Substitutions in a minibinder against a Clostridium gasigenes DUF4325 protein

A leucine on one helix of the target, the DUF4325 domain-containing protein of Clostridium gasigenes, lay where the second and third helices of a 74-residue minibinder converged. Other hydrophobic side chains, several charged residues and the target's N-terminal strand completed the site. All structures and binding effects reported here were predicted by computation, and none should be taken as an experimental result.

Target sequence, possibly one domain of the protein: MDIKVRNILGENISIEDAILLREIVRTNINTGVTIDFEGFEKISSVFLNCLLSDLINKFGREYIFKQVNVKNLSNYTDFSRVVLGTTFQ

Starting binder sequence: SNPEIVRDLKEKINRVFGKLKDNSKGVTLEQAFQAFVDKVEEIAKPKLTDDEASELLKLAVKRYKEVKRAIEAN

A model of the two together, with the target as the first chain:
């Protein structure tokens, strides 16, 4: 499922929006999801962690990396690090 | 494309979230949101376009926020 964040959650997103997006992703995880951040200059690390941490804990990092794709994320490196569980080392 | 299904699901979400202020069923706001998202996913794959599914999810987010703000104000 392709999720255009600006369309579904609006232009001014908060941490609560990460929780709502998490539920949409969780429900669609088995068929795979693409999260499109077009229209946002940067998505905070707090938002990404709120979106992804519980999903990673429940399904495992490999499954989340496989099933969750992102588009138009200016800080994609931060997404990759959250999902893969690696800090820069 | 299925505009009648979209209309019926819009009416359903408006009815369900409109009643949540009464808390008459023990269903939480979060459970109602999840159940509706599940319903859209079940139907979207075989019957709805991505635009139709996105329209319904956008409405669900809007109703969730409206009910939550109403609860917090009271």
């Amino acid at each position: 499922m392709d999720i255009k964040v600006r369309n579904i959650l609006g232009e001014n997103i908060s941490i609560e929006d990460a929780i709502l997006l998490r539920e949409i992703v969780r429900t669609n995880i088995n068929t795979g999801v693409t999260i499109d951040f077009e229209g946002f200059e940067k998505i905070s690390s707090v938002f990404l962690n709120c979106l992804l941490s519980d999903l990673i804990n429940k399904f495992g990092r490999e499954y989340i990396f496989k099933q969750v794709n992102v588009k138009n994320l200016s800080n994609y490196t931060d997404f990759s690090r959250v999902v893969l569980g690696t800090t820069f080392q | 494309s299925n505009p009648e299904i979209v209309r019926d699901l819009k009416e359903k979400i408006n009815r369900v979230f409109g009643k949540l202020k009464d808390n008459s069923k023990g269903v939480t706001l979060e459970q109602a949101f999840q159940a509706f998202v599940d319903k859209v996913e079940e139907i979207a794959k075989p019957k709805l376009t991505d635009d139709e599914a996105s329209e319904l999810l956008k409405l669900a987010v809007k109703r969730y926020k409206e009910v939550k703000r109403a609860i917090e104000a009271n």

Initially, binder Phe33, Val61 and Tyr64 surrounded that leucine, target Leu20. Binder Leu57 lay against target Met1, Ile8 and Ile24, while binder Lys65 and Lys68 formed salt bridges with target Asp17 and Glu16, respectively. Each trial altered the reference, meaning the best design up to that point, and was compared with it.

In trial 1, introducing S54N and L57Y into helix 3 greatly improved predicted binding. Binder Ser54 had only grazed the target, whereas Asn54 hydrogen-bonded to the backbone of target Asp2 and packed against Ile8. Tyr57 kept the leucine's contacts and added a hydrogen bond to target Asn28. Binder Asp50 also engaged target Met1 and the Asp2 backbone. The trial could not apportion the gain between the substitutions, and both entered the reference.

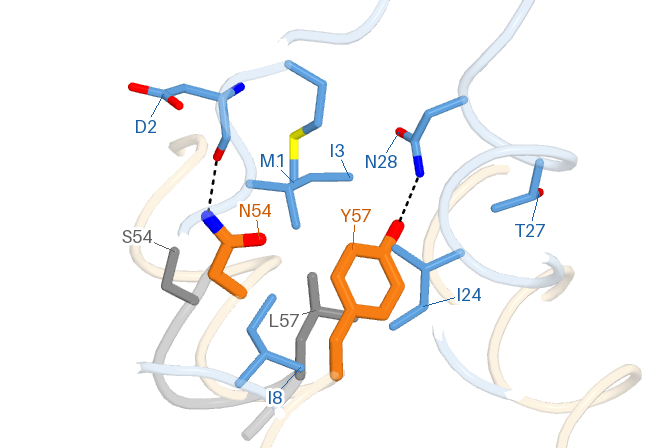
S54N and L57Y near target Met1, Asp2, Ile8, Ile24 and Asn28, with old side chains in gray, new ones in orange and target residues in blue. These views use one predicted model apiece and draw its polar contacts as dashes; the text follows the consensus of the predictions, so the two can differ.

With Q34M in helix 2, predicted binding in trial 2 came out weaker than for the reference. Gln34 had been marginally in contact with target Glu23 and Arg26, and methionine packed against Glu23. A nonpolar side chain may have been a poor neighbor for these charged residues. Gln34 was retained.

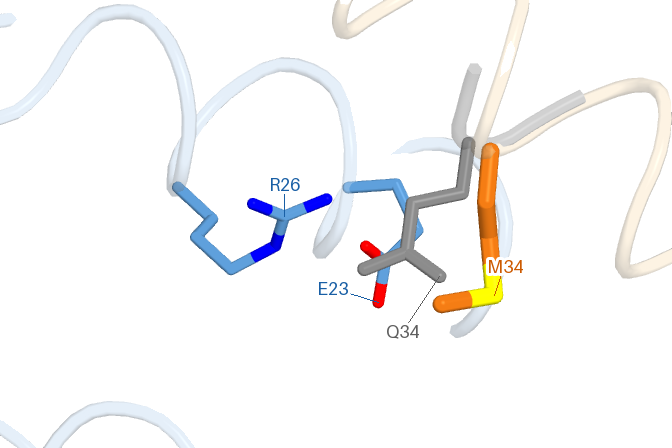
Q34M beside target Glu23 and Arg26.

In trial 3, D50T in helix 3 worsened modelled binding and was rejected. Threonine preserved the packing against target Met1 but not the hydrogen bond to the Asp2 backbone. Binder Asp38 also lost its hydrogen bond to target Thr27. The shorter, neutral side chain probably could not replace a carboxylate as a partner for the strand.

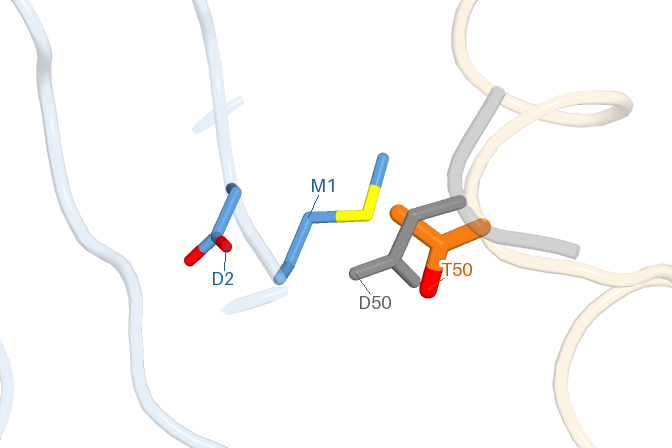
D50T beside target Met1 and Asp2.

Trial 4 introduced K45N into a binder loop, and tighter binding was predicted. Lys45 had hydrogen-bonded to target Asn28 and Thr31, while Asn45 scarcely reached Thr31. Packing also disappeared between binder Val37 and target Ile24, and between binder Tyr57 and target Met1. These losses did not explain the improvement. K45N joined S54N and L57Y in the reference.

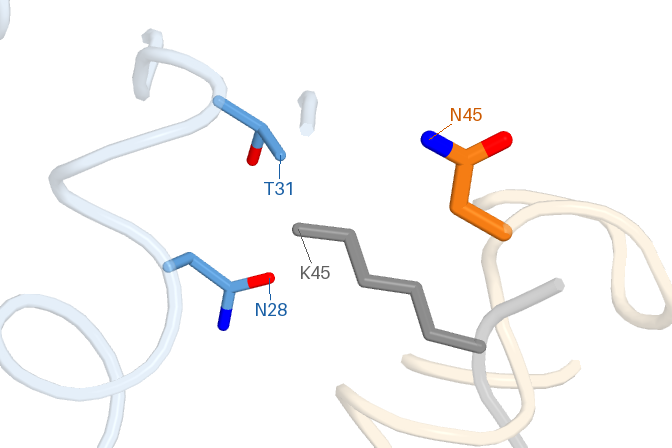
K45N near target Asn28 and Thr31.

In the E41I and E55M variant of trial 5, predicted recognition of the target was far poorer. Glu41 in helix 2 had packed against target Thr27 and Asn28, and Glu55 in helix 3 had lain just within reach of target Asn7. The variant could not be placed reliably, so its contacts were unknown. Replacing two acids with hydrophobic residues may have mismatched these polar surroundings, but neither change could be singled out. Both were discarded.

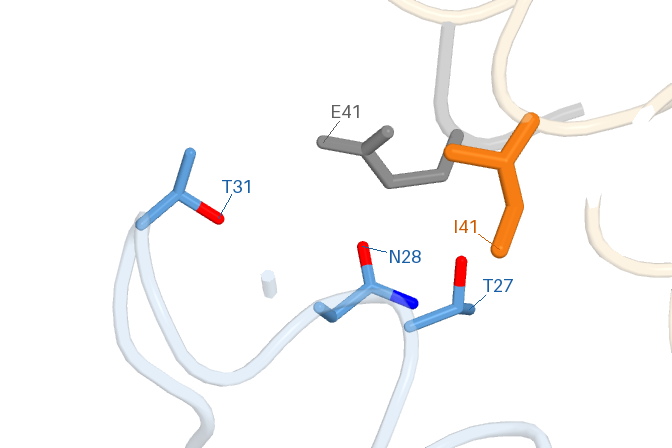
E41I near target Thr27, Asn28 and Thr31, with the variant laid onto the earlier design's pose.

When introduced into helix 3 in trial 6, A53R impaired predicted binding. Arginine packed against target Met1 as alanine had, and binder Tyr57 regained its contact with that residue. The contacts gave no clear reason for the decline, although a positive charge near the target's amino terminus could have been unfavorable. Ala53 was kept.

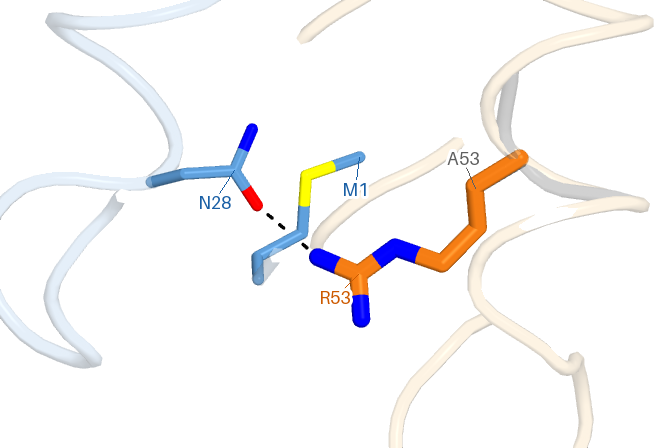
A53R near target Met1 and Asn28.

With Y57L, which restored the original helix 3 residue in trial 7, computed binding came out stronger. Leucine gave up the hydrogen bond to target Asn28 but still packed against Ile8 and Ile24. Helix 2 contacts shifted as well: binder Phe36 gained target Leu20 and Ile24, and binder Phe33 exchanged Ile24 for Ile19. Binder Val37 lost target Thr27, and binder Asp38 lost a salt bridge to target Arg26. The smaller residue may have let the helices settle better on the hydrophobic patch. This also suggested that S54N had driven the gain in trial 1, though it was never tested alone. The reference now carried K45N and S54N.

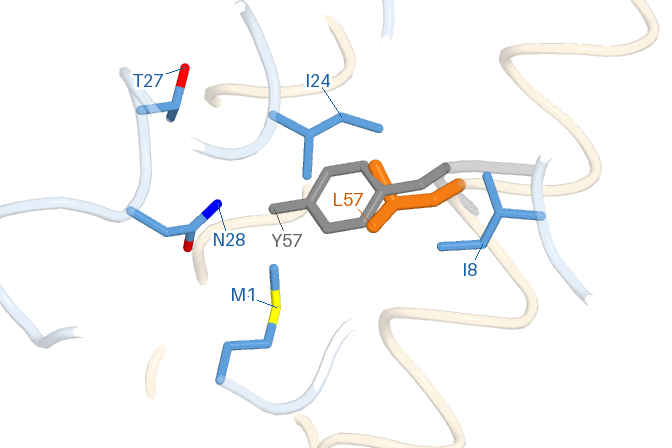
Y57L among target Met1, Ile8, Ile24, Thr27 and Asn28.

In trial 8, D50L sharply worsened predicted binding and was rejected. Asp50 had packed against target Met1 and Asp2 and hydrogen-bonded to the Asp2 backbone, whereas leucine made only glancing contact with Asp2. Binder Asn54 also lost target Ile8, and binder Glu41 lost target Thr27. Together with D50T, this suggested that the aspartate anchored helix 3 to the strand, a role that a side chain without polar atoms could not fill.

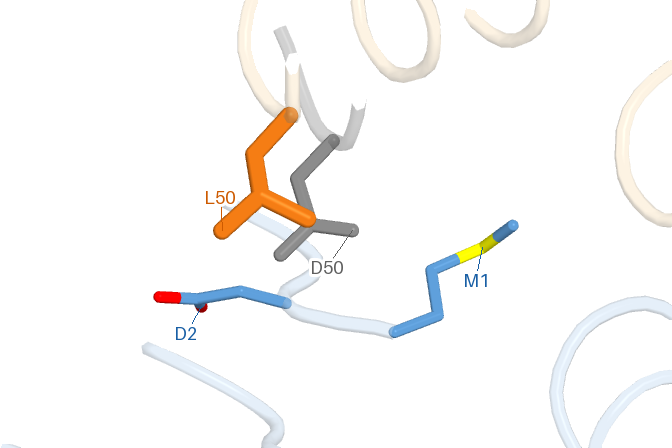
D50L beside target Met1 and Asp2.

On introducing V37A into helix 2 in trial 9, the expected binding held steady. Alanine packed against target Glu23 as valine had, and binder Phe36 gained a contact with the same residue. The valine's extra methyl groups appeared to contribute little. The reference was unchanged.

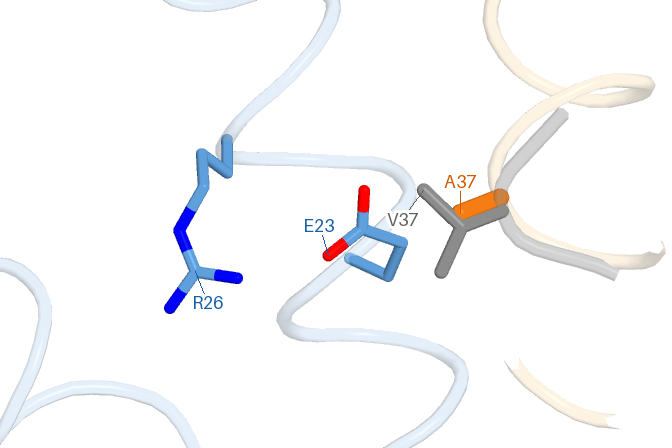
V37A near target Glu23 and Arg26.

In the V40S and K68H variant of trial 10, modelled recognition of the target was essentially intact. Val40 in helix 2 had packed against target Ile24 and Thr27, which serine only brushed. In helix 3, His68 made no consistent contact, forfeiting the lysine's packing and salt bridge with target Glu16. Both sets of contacts seemed dispensable, although offsetting effects could not be excluded. Neither substitution was adopted.

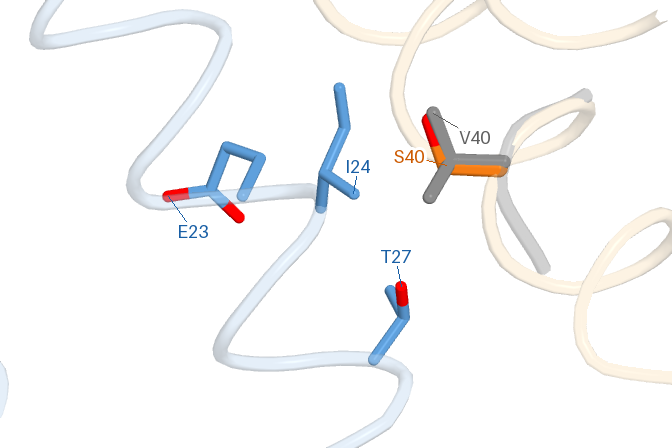
V40S near target Glu23, Ile24 and Thr27.

When introduced into helix 3 in trial 11, V61W severely impaired predicted binding. Val61 had fitted against target Leu9 and Leu20 in the middle of the interface, and the tryptophan variant yielded no dependable binding orientation. The indole ring was probably too large for the space between these leucines. Val61 was retained.

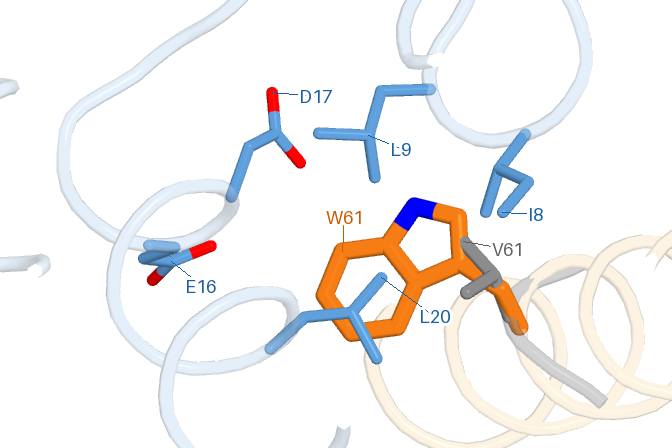
V61W among target Ile8, Leu9, Glu16, Asp17 and Leu20.

With F36M in helix 2, predicted binding in trial 12 came out weaker than for the reference. Phe36 had covered target Leu20 and Ile24, but methionine held no stable contact. Neighboring binder residues rearranged: Phe33 moved from target Ile19 to Ile24, Val37 moved from target Glu23 to Ile24 and Thr27, and Val40 lost Ile24. A flexible chain apparently could not replace the broad aromatic face, and Phe36 was kept.

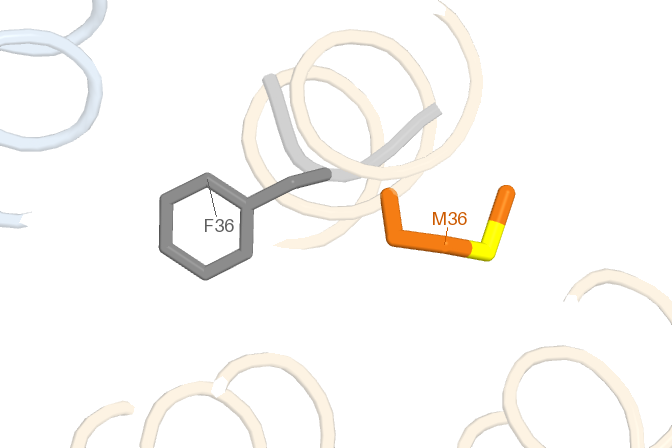
F36M, with the old binder laid onto the new pose and no target residue close enough to be drawn.

In trial 13, E41R in helix 2 worsened computed binding and was rejected. Glu41 had formed a salt bridge with target Arg26 and packed against Thr27. Arginine packed against target Thr27 and Asn28, but the salt bridge was gone. Binder Phe36 also came away from target Leu20 and Ile24, and binder Phe33 from target Ile19. New contacts, including a hydrogen bond from binder Gln34 to target Glu23, did not compensate. Reversing the charge near Arg26 plausibly displaced the helix.

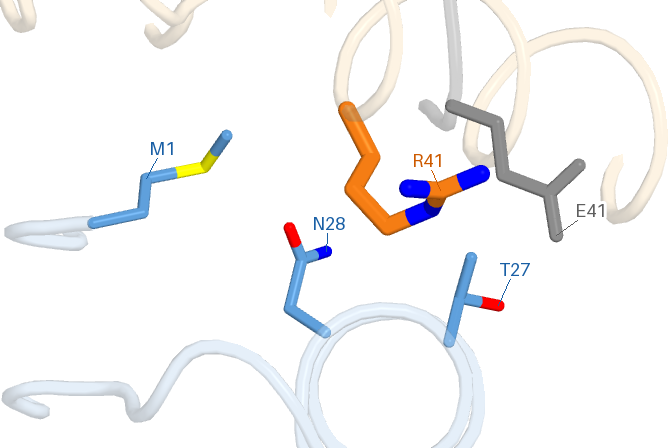
E41R near target Met1, Thr27 and Asn28.

Trial 14 introduced F36N and D50R, and much looser binding was predicted. The pair removed both the aromatic cover on target Leu20 and Ile24 and the carboxylate bonded to the target Asp2 backbone. No convincing complex emerged. Single substitutions at each position had already been unfavorable, so either change or both could have been responsible. Neither was carried forward.

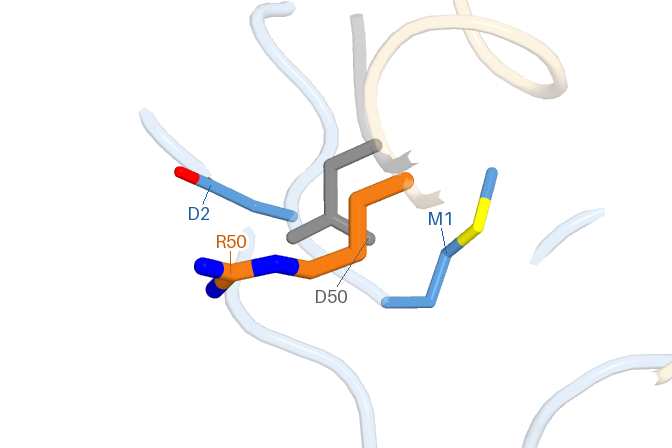
D50R beside target Met1 and Asp2.

In the A53Q and K65R variant of trial 15, predicted recognition of the target was about as good as before. Both positions lay in helix 3. Gln53 packed against target Met1, which alanine had by then only skimmed, and binder Leu57 also reached Met1. Arg65 preserved the salt bridge to target Asp17 and added a hydrogen bond to the Leu9 backbone. The added contacts brought no evident net benefit, and the reference stood.

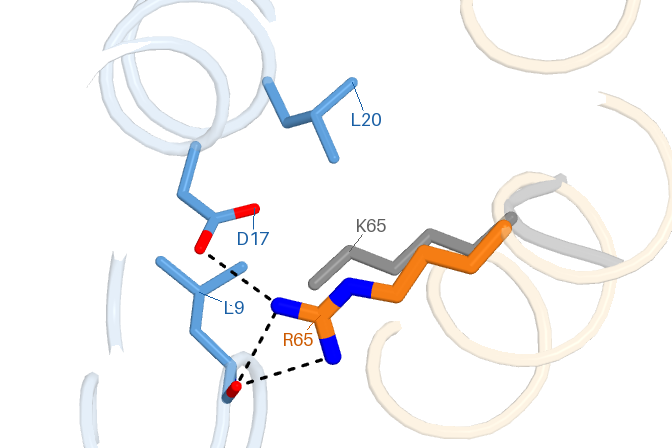
K65R near target Leu9, Asp17 and Leu20.

When introduced together in trial 16, L57Y and K68S impaired modelled binding. Tyr57 again packed against target Ile8 and Ile24 and hydrogen-bonded to Asn28, while Ser68 lost the salt bridge to target Glu16. Binder Phe36 left target Leu20 and Ile24, and binder Phe33 shifted from target Ile19 to Ile24, largely undoing the rearrangement of trial 7. Since the Glu16 bridge had seemed expendable in trial 10, tyrosine was the likelier cause, though it was not isolated here. Both substitutions were discarded.

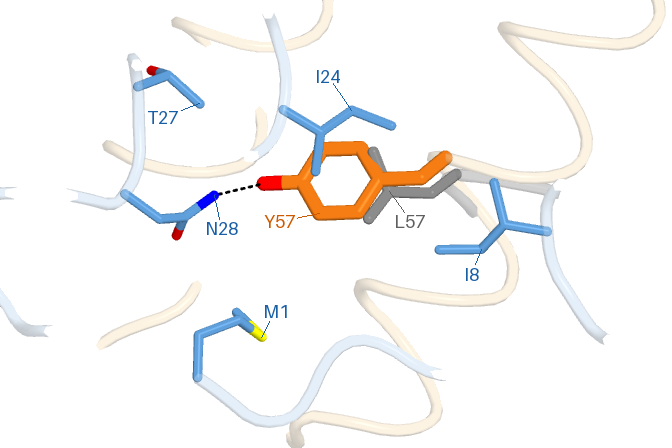
L57Y among target Met1, Ile8, Ile24, Thr27 and Asn28.

With V40A in helix 2, predicted binding in trial 17 came out about equal to that of the reference. Alanine lost the valine's packing against target Ile24 and retained only a faint contact with Thr27. Binder Ala44 gained target Thr27, and binder Asp50 lost its packing against target Asp2. In agreement with trial 10, position 40 appeared to tolerate a smaller residue. Val40 remained.

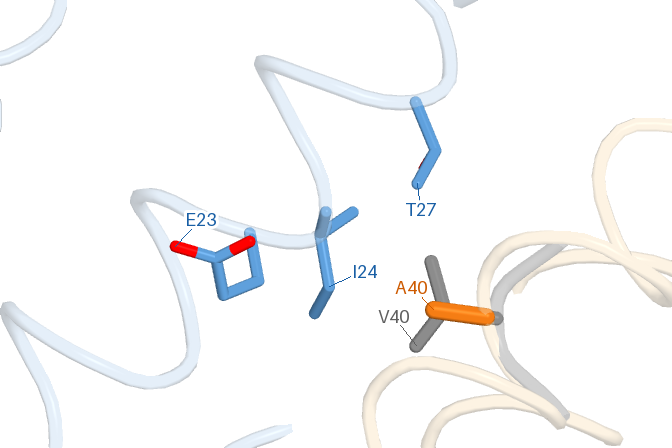
V40A near target Glu23, Ile24 and Thr27.

In trial 18, F33Y and V37L in helix 2 left computed binding steady. Tyr33 kept the ring's contacts with target Ile19 and Leu20 but lost Glu23, while Leu37 packed against target Glu23 as valine had. These conservative changes probably preserved the packing that mattered. Neither was adopted.

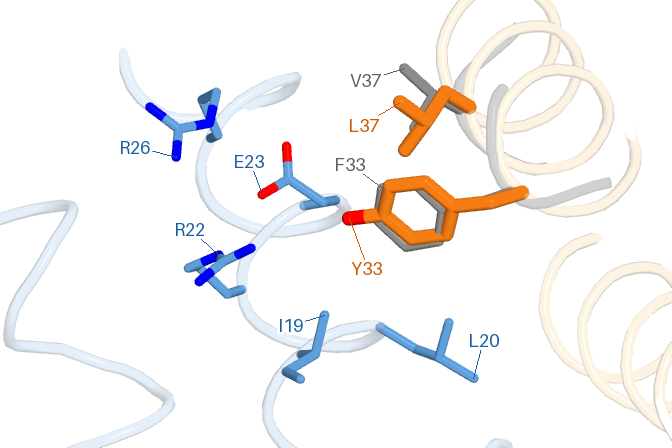
F33Y and V37L near target Ile19, Leu20, Arg22, Glu23 and Arg26.

The best design overall was that of trial 7, which differed from the start only by K45N and S54N. Its interface was modelled with confidence, and its predicted binding was far stronger than that of the starting binder.

Final binder sequence: SNPEIVRDLKEKINRVFGKLKDNSKGVTLEQAFQAFVDKVEEIANPKLTDDEANELLKLAVKRYKEVKRAIEAN

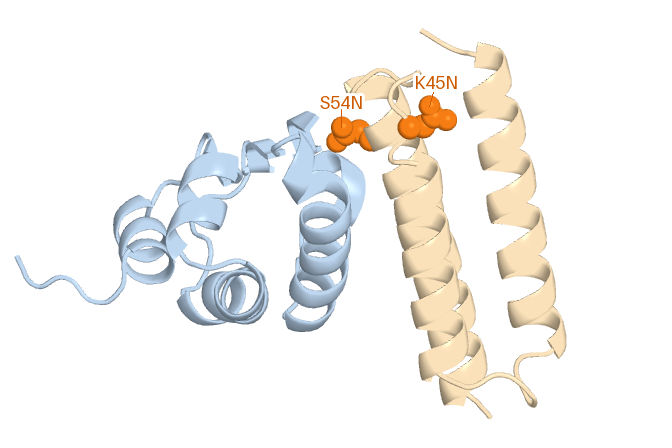
The whole final complex, with the target in pale blue, the binder in pale orange and the K45N and S54N side chains as orange spheres.

The predictions favored a closely fitted hydrophobic center on target Ile8, Leu9, Ile19, Leu20 and Ile24. On the binder, this meant phenylalanine at 36, an aromatic ring at 33, leucine at 57 and a compact valine at 61, supported by Lys58 against target Ile8 and Tyr64 against target Leu20. Extra bulk at 57 or 61 was disfavored, even when it supplied a hydrogen bond, as was replacing the ring at 36.

Around that center, the predictions favored short polar side chains along the target's N-terminal strand, with binder Asp50 bonded to the Asp2 backbone and binder Asn54 to the backbone of Asp2 and Lys4. They also favored glutamate at binder position 41, opposite target Arg26, and asparagine over lysine at 45. Lysine or arginine at 65 paired with target Asp17, whereas binder positions 37 and 40, and probably 68, were permissive. The other changes to avoid, on these predictions, were any loss of Asp50, arginine at 41 or 53, and methionine at 34.